# Fitting a minibinder to a bacterial MBL fold metallo-hydrolase

Let's begin on the surface that the binder covered. On our target, a bacterial MBL fold metallo-hydrolase, helices and neighbouring loops formed a patch of nonpolar side chains mixed with polar and often acidic ones.

The target sequence: MDEIWKVTVWGVRGSLPRPSPACMEYGGNTACIALEQKGHILVLDAGTGLLSLGQALASQKNIKRLDILLSHFHIDHVMGLYAFPPFFDPDREIHLYGGTGLARYLETLVGPPFWPLGIHGSPAKVSFHEIQPKDSFCLDGLTVCTMAGNHPGGSLLYRIDGSGKRLTYALDCEAGGPVFSSLAEFARKSDLLVWDASFTSLDLRPGWGHSTWEQGLELGCAAQARQVLMTHYSWDYLDELIRCQEMQAGQEGICRFAKEGMVITL

The starting minibinder, which met this patch with two helices: MSKKTKKRLKEALQAALELFKASFKHFLRKAEAKNGGPPTPEEWERLEQHLETISKDSEARIARILADEARRRAQ

A model of the two together, with the target as the first chain:
Amino acid sequence: MDEIWKVTVWGVRGSLPRPSPACMEYGGNTACIALEQKGHILVLDAGTGLLSLGQALASQKNIKRLDILLSHFHIDHVMGLYAFPPFFDPDREIHLYGGTGLARYLETLVGPPFWPLGIHGSPAKVSFHEIQPKDSFCLDGLTVCTMAGNHPGGSLLYRIDGSGKRLTYALDCEAGGPVFSSLAEFARKSDLLVWDASFTSLDLRPGWGHSTWEQGLELGCAAQARQVLMTHYSWDYLDELIRCQEMQAGQEGICRFAKEGMVITL
Amino acid sequence: MSKKTKKRLKEALQAALELFKASFKHFLRKAEAKNGGPPTPEEWERLEQHLETISKDSEARIARILADEARRRAQ
């Protein structure tokens, strides 16, 4: 009840990174958010933002264990794994969690011909934990629950409970249709709902597995979330457009728009 | 009406206007990149739907601002 949660945003882009001067206000790195509590770091997705987290961890040798929850295996959610510095530290223990095929996909993707070094060549101890929708498990005093996301090829949504706090991570998820009620129940009374705001209604296409910030606001209200964090902006959305969306949402409401380096205390 | 409420209403109207402009600029940029020319009729229809969404969201925000003012006056 009295534990502080620090949530740090390391990457905010969807589908591809965007290293452009026009994208440096919100950031060009892909999906990666880290939850820190009681000296434990739980990572949500491993996009290019994971590399920035790895740099921040370089001087923190006392943190031996890292837990990384993957929503799915699209490149923008796993690309940081290629050069994540903790993999090269034999004193680190890295636990990777994900859906069906986790070990097979990551062993293939992180290795030749796609990358010169295989994941099994890591000096760090690497463990794979395959999980399913509707699973529930504990990590260092946190309870992690999963739900299937409405996304091509499937995805996992994560709900993290501990110390009277709740964070729901719902990226790469289409909000429409029959899944809305299940999402609202899953995210009920979240202190923070992390939401896929990839597109505006201008660019949104049914079946692409992404959503708008407006849909996230609707869901956050239905779930009684305290805050909704918009993220996963399409790679081709320049900061000017995202800034105007944020201005439209207003600062007095429950919506926040993620920027690299943002810290949210729960 | 309070000075704070007048400022909030002005900011809400400005935000809607800026988002209209940014959306149109983005729309034209994407159409040129995709089509090598002007937007298609389908693309124009999507823009119209998007502008309607902005308008509805702005109306809702303005309504909330005015409701807050009314509650403050009623104490």

Every structure and outcome here was computed rather than measured. The binder had 75 residues and received all the substitutions; residues numbered 200 and above belong to the target. Each trial was compared with the baseline, the best design up to that point.

## Trial 1: Leu19→Lys/Arg29→Tyr

The binder's Leu19 rested against the target's Cys244, Gln245 and Gln248, while Arg29 hydrogen-bonded to the backbone of Asp236. Against the baseline, predicted binding was far worse. No reliable pose emerged, though burying a charge at position 19 may have been costly.

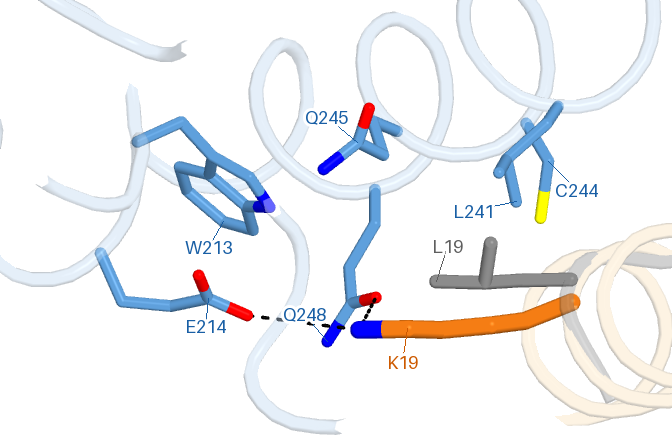
Leu19→Lys near Cys244, Gln245 and Gln248, with the old side chain gray, the new one orange and target residues blue. These views use one predicted model apiece and draw its polar contacts as dashes; the text goes by what most predictions agree on, which may be fewer bonds.

## Trial 2: Leu19→Trp/Asp57→Asn

Leu19 shared Gln248 with the second helix's Asp57, which also lay near the like-charged Glu214. Built into the baseline, these substitutions loosened predicted binding. Trp19 reached further, to Thr200 and Leu241, but Asn57 only grazed the target, and the binder's Arg8, Ala22 and His50 lost interactions. Perhaps the large ring displaced its neighbours.

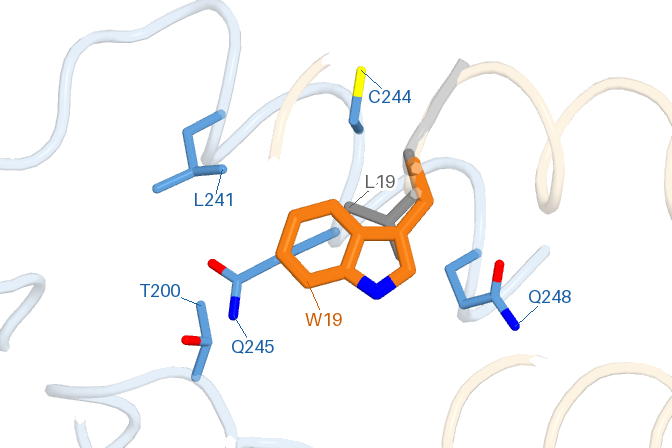
Leu19→Trp among Thr200, Leu241, Cys244, Gln245 and Gln248.

## Trial 3: Arg46→Trp

Arg46 hydrogen-bonded to the backbone of Leu204 in a target loop, despite the nearby positive charge of Arg205. The outcome was a predicted loss of binding. The variant could not be placed with confidence; arginine's flexible, polar side chain probably suited this loop better than a rigid ring.

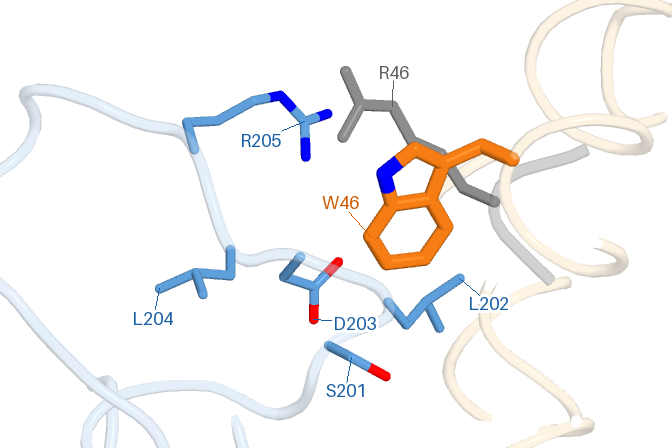
Arg46→Trp, laid onto the earlier design's pose, beside Leu204 and Arg205.

## Trial 4: Ala15→Thr/Lys30→His

Ala15 touched Met247, and Lys30 formed salt bridges with Asp203 and Asp236. Here's what this pair did: it lowered computed affinity. The pose was uncertain, but a shorter, mostly neutral histidine would plausibly serve those aspartates less well.

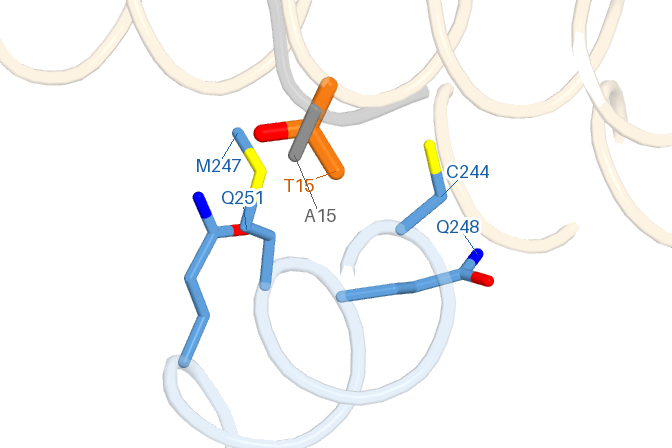
Ala15→Thr near Cys244, Met247, Gln248 and Gln251.

## Trial 5: Lys25→Met/Phe27→Tyr

Lys25 paired with Glu240, and Phe27 leaned on Leu202. The variant was predicted to bind worse than the baseline. Tyr27 gained hydrogen bonds to Thr200, Asp203 and Tyr237, but Met25 made no lasting contact, and the binder's His26 lost its bond to Asp203. The new bonds apparently did not repay the losses.

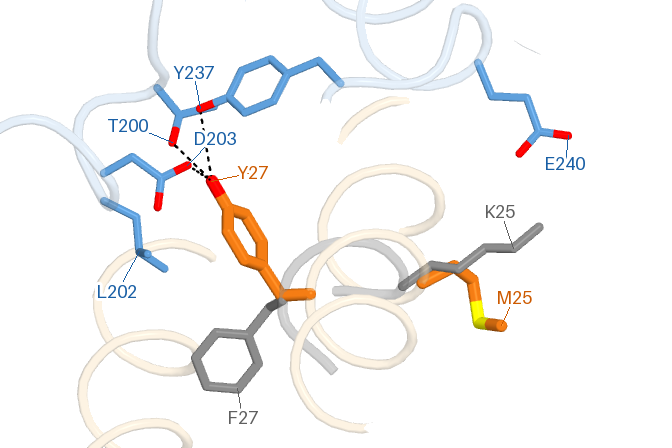
Lys25→Met/Phe27→Tyr with Thr200, Leu202, Asp203, Tyr237 and Glu240.

## Trial 6: Ala15→Arg/Arg46→Glu

Ala15 sat against Met247, while Arg46 held the Leu204 backbone. Introduced together, these substitutions weakened modelled binding. Arg15 reached Met247 and Gln251, and Glu46 formed a salt bridge with Arg205. Glutamate cannot donate arginine's hydrogen bond, however, which may have outweighed the improved charge pairing.

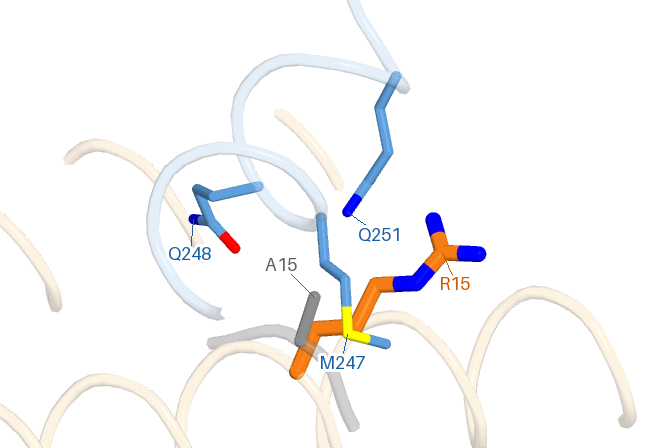
Ala15→Arg beside Met247, Gln248 and Gln251.

## Trial 7: His50→Ile/Arg61→Leu

His50 nestled against Thr200 and Leu202 and hydrogen-bonded to Ser201; Arg61 bonded to the backbone of Met247. The result was a drop in expected binding. No dependable pose was found, but neither new side chain could hydrogen-bond, a likely handicap.

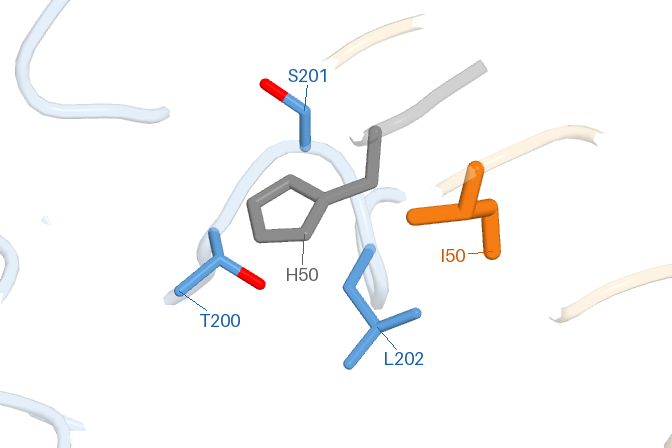
His50→Ile beside Thr200, Ser201 and Leu202.

## Trial 8: Ala16→Gly/Arg29→Ser

Ala16 bonded through its backbone to Gln248, and Arg29 reached the backbone of Asp236. What did this pair do? It sharply lowered predicted affinity and left the pose unresolved. Glycine may have destabilized the first helix, and serine may have been too short to reach.

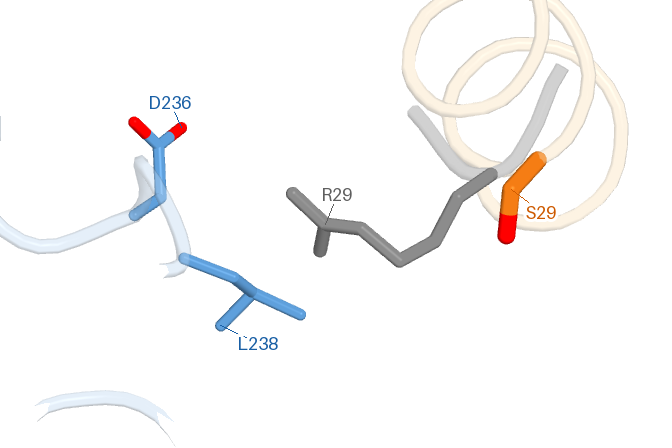
Arg29→Ser, laid onto the earlier design's pose, near Asp236 and Leu238.

## Trial 9: Glu18→Ile/Arg46→Leu

Glu18 only brushed Cys244, whereas Arg46 had its hydrogen bond to Leu204. Relative to the baseline, computed binding was far worse. Leucine could not supply that bond, but without a trustworthy pose the size of the loss went unexplained.

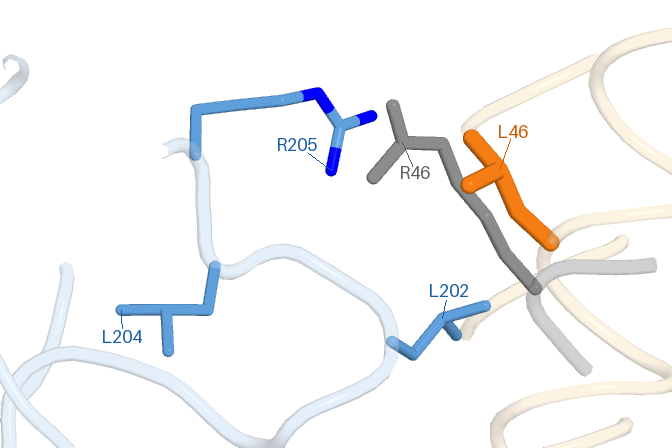
Arg46→Leu near Leu202, Leu204 and Arg205.

## Trial 10: Asp57→Thr

Asp57 touched Gln248 and held its negative charge close to Glu214. Engineered into the baseline, threonine tightened predicted binding and was carried forward. Thr57 kept Gln248 and added contact with Trp213. It probably both relieved repulsion and offered the ring a methyl group. Asparagine had also removed the charge in trial 2, but missed Trp213 and came with Trp19.

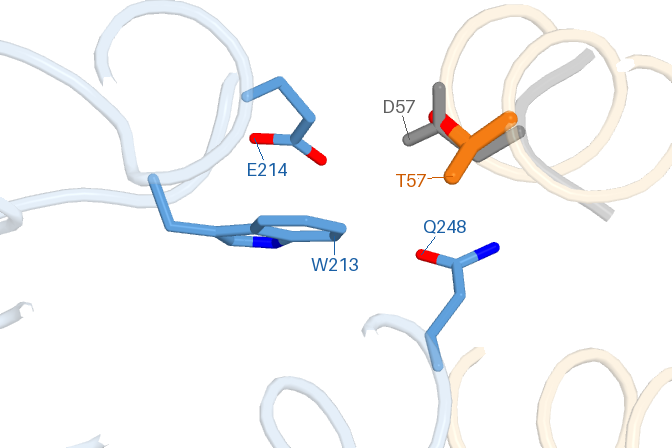
Asp57→Thr among Trp213, Glu214 and Gln248.

## Trial 11: Ala22→Trp/His50→Tyr

Ala22 fitted against Leu241 and Cys244, and His50 engaged Thr200, Ser201 and Leu202. The outcome was a large predicted loss of binding. Trp22 added contact with Glu240, but Lys25 lost its salt bridge there, and Tyr50 lacked the Ser201 hydrogen bond. Either larger ring may have crowded its site.

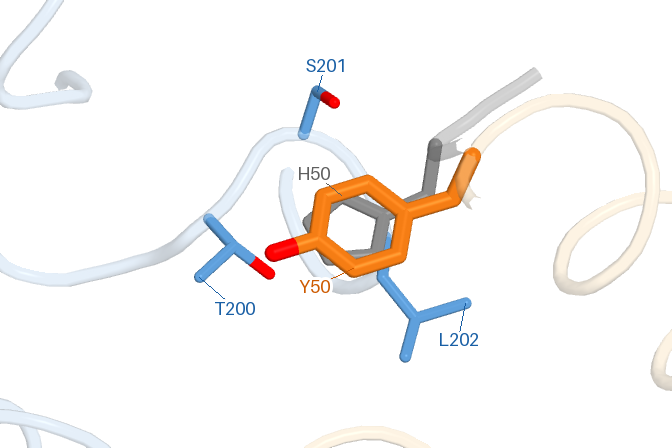
His50→Tyr beside Thr200, Ser201 and Leu202.

## Trial 12: Leu17→Ala/Ala22→Val

Leu17 had no consistent target partner, while Ala22 met Leu241 and Cys244. Here's what these substitutions did: they left predicted affinity about the same, so the baseline stayed. Ala17 remained uninvolved, and Val22 extended to Glu240, suggesting room for a modestly larger side chain.

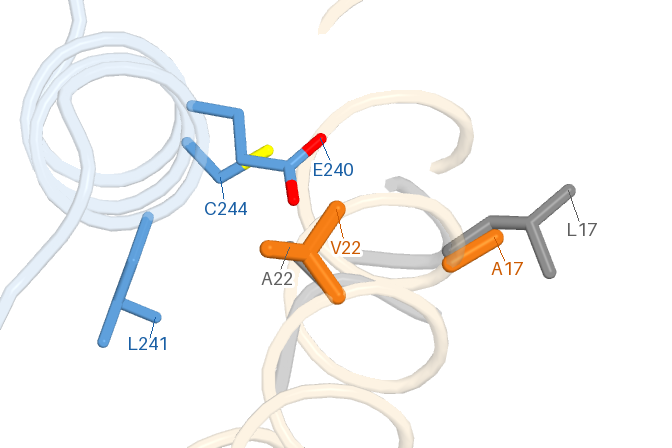
Leu17→Ala/Ala22→Val with Glu240, Leu241 and Cys244.

## Trial 13: Ala15→Trp/Phe27→Leu

Ala15 lay against Met247, and Phe27 against Leu202. Modelled binding came out worse than the baseline's. Trp15 found no partner beyond Met247, Leu27 scarcely reached Leu202, and Arg46 and Arg61 lost bonds to the target's backbone. Adding bulk at one site while trimming another may have shifted the binder.

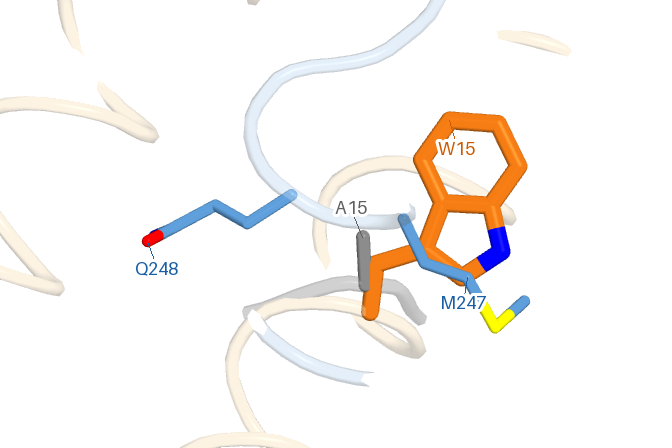
Ala15→Trp beside Met247 and Gln248.

## Trial 14: Glu18→Ile/Arg46→Asp

In this baseline, Glu18 touched Met247, and Arg46 bonded to the backbones of Ser201, Leu202 and Leu204. Once installed, the pair loosened predicted binding. Ile18 met Cys244, and Asp46 paired with Arg205. As with glutamate, a salt bridge seemed a poor exchange for those backbone bonds, although Ile18 may have contributed.

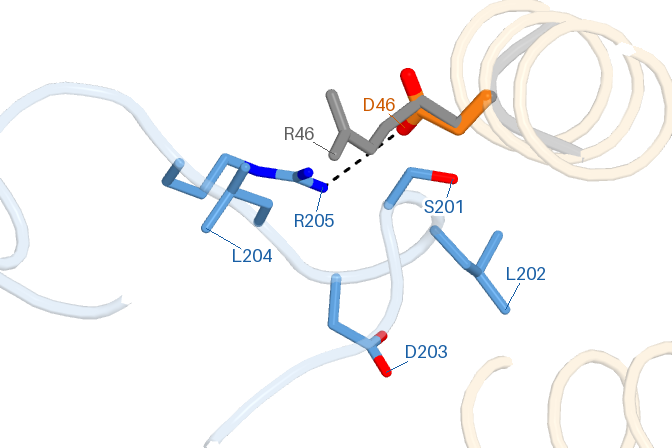
Arg46→Asp along the target loop from Ser201 to Arg205.

## Trial 15: Phe20→Lys/Thr53→Leu

Phe20 made no persistent target contact, and Thr53 rested on Glu214. The result was a gain in predicted binding, and both substitutions joined the baseline. Lys20 stayed off the target, and Leu53 only skimmed Ser201 and Glu214, so the contacts did not explain the gain. Both new residues generally favor helices, which might have steadied the binder.

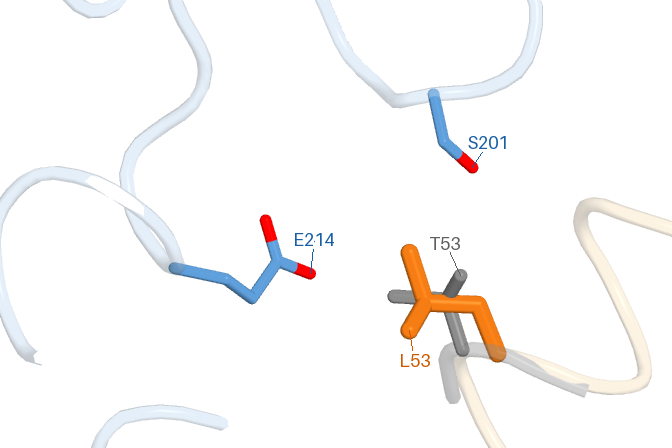
Thr53→Leu near Ser201 and Glu214.

## Trial 16: Ala22→Val/Lys25→Arg

Ala22 still contacted Leu241 and Cys244, one helical turn from the salt bridge between Lys25 and Glu240. Here's what the pair did: it raised computed affinity, and both were kept. Val22 added Glu240, and Arg25 preserved the bridge. Meanwhile, Glu252 switched its salt bridge from the binder's Arg8 to Arg61 and met Ile65. Valine had brought no gain in trial 12, so arginine or the combination may have mattered, but neither was tested alone.

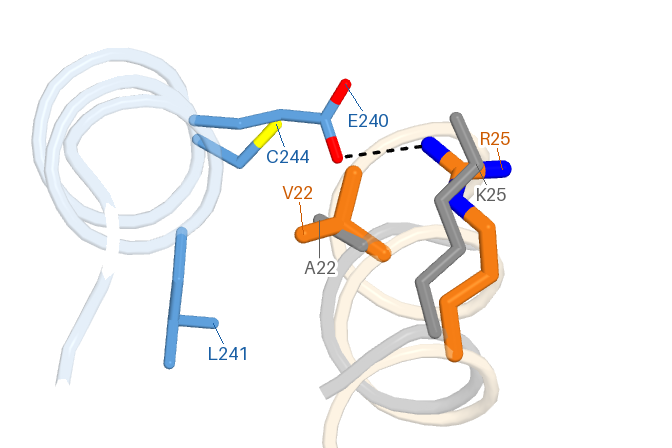
Ala22→Val/Lys25→Arg with Glu240, Leu241 and Cys244.

## Trial 17: Leu19→Ala/Arg61→His

Leu19 covered Cys244, Gln245 and Gln248, while Arg61 bonded to the backbones of Met247 and Gln248 and paired with Glu252. Against the baseline, predicted binding was far worse. Ala19 lost Gln245, and His61 touched only Gln251. Both side chains were probably too short, and histidine largely lacked the charge.

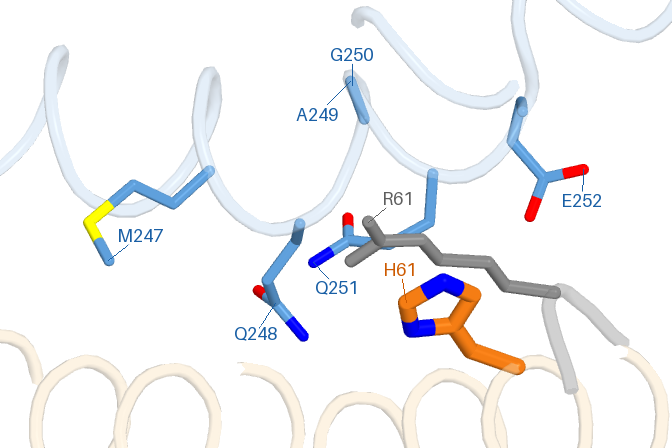
Arg61→His beside the target stretch from Met247 to Glu252.

## What this target wanted from a binder

The best design came from trial 16 and carried Phe20→Lys/Ala22→Val/Lys25→Arg/Thr53→Leu/Asp57→Thr. It was predicted to bind far better than the start, with a confidently modelled interface.

Its sequence: MSKKTKKRLKEALQAALELKKVSFRHFLRKAEAKNGGPPTPEEWERLEQHLELISKTSEARIARILADEARRRAQ

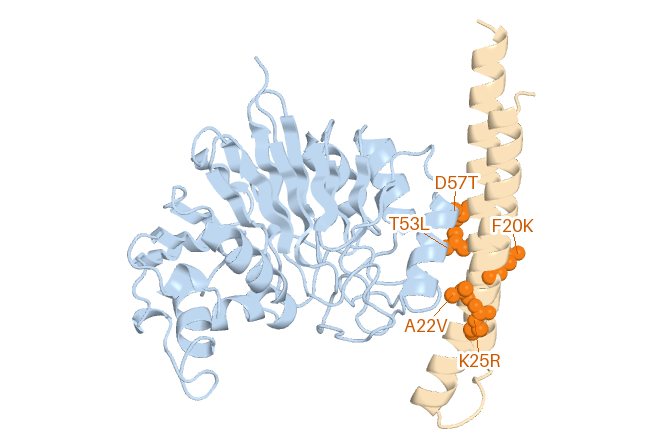
The final complex, with the target pale blue, the binder pale orange and side chains that differ from the start as orange spheres.

So what should we take away? Against the target's helices, the predictions favored modest side chains on the binder: alanine at 15, leucine at 19, alanine or valine at 22, and neutral threonine at 57, the only gain traced to a single substitution. Beside the Leu202 loop, they favored keeping His26, Phe27, Arg46 and His50 for packing and hydrogen bonding.

The target's acidic residues called for long, positive partners: Arg25 for Glu240, Lys30 for Asp203 and Asp236, and Arg61 for Glu252. Lys20 and Leu53 were favored together despite little contact.

Most warnings came from paired substitutions, so they remain tentative. The predictions favored avoiding tryptophan at 15, 19 or 22, a charged or tiny residue at 19, and glycine at 16. They also favored leaving Arg46 alone, even beside the target's Arg205, since every variant that replaced it fared worse.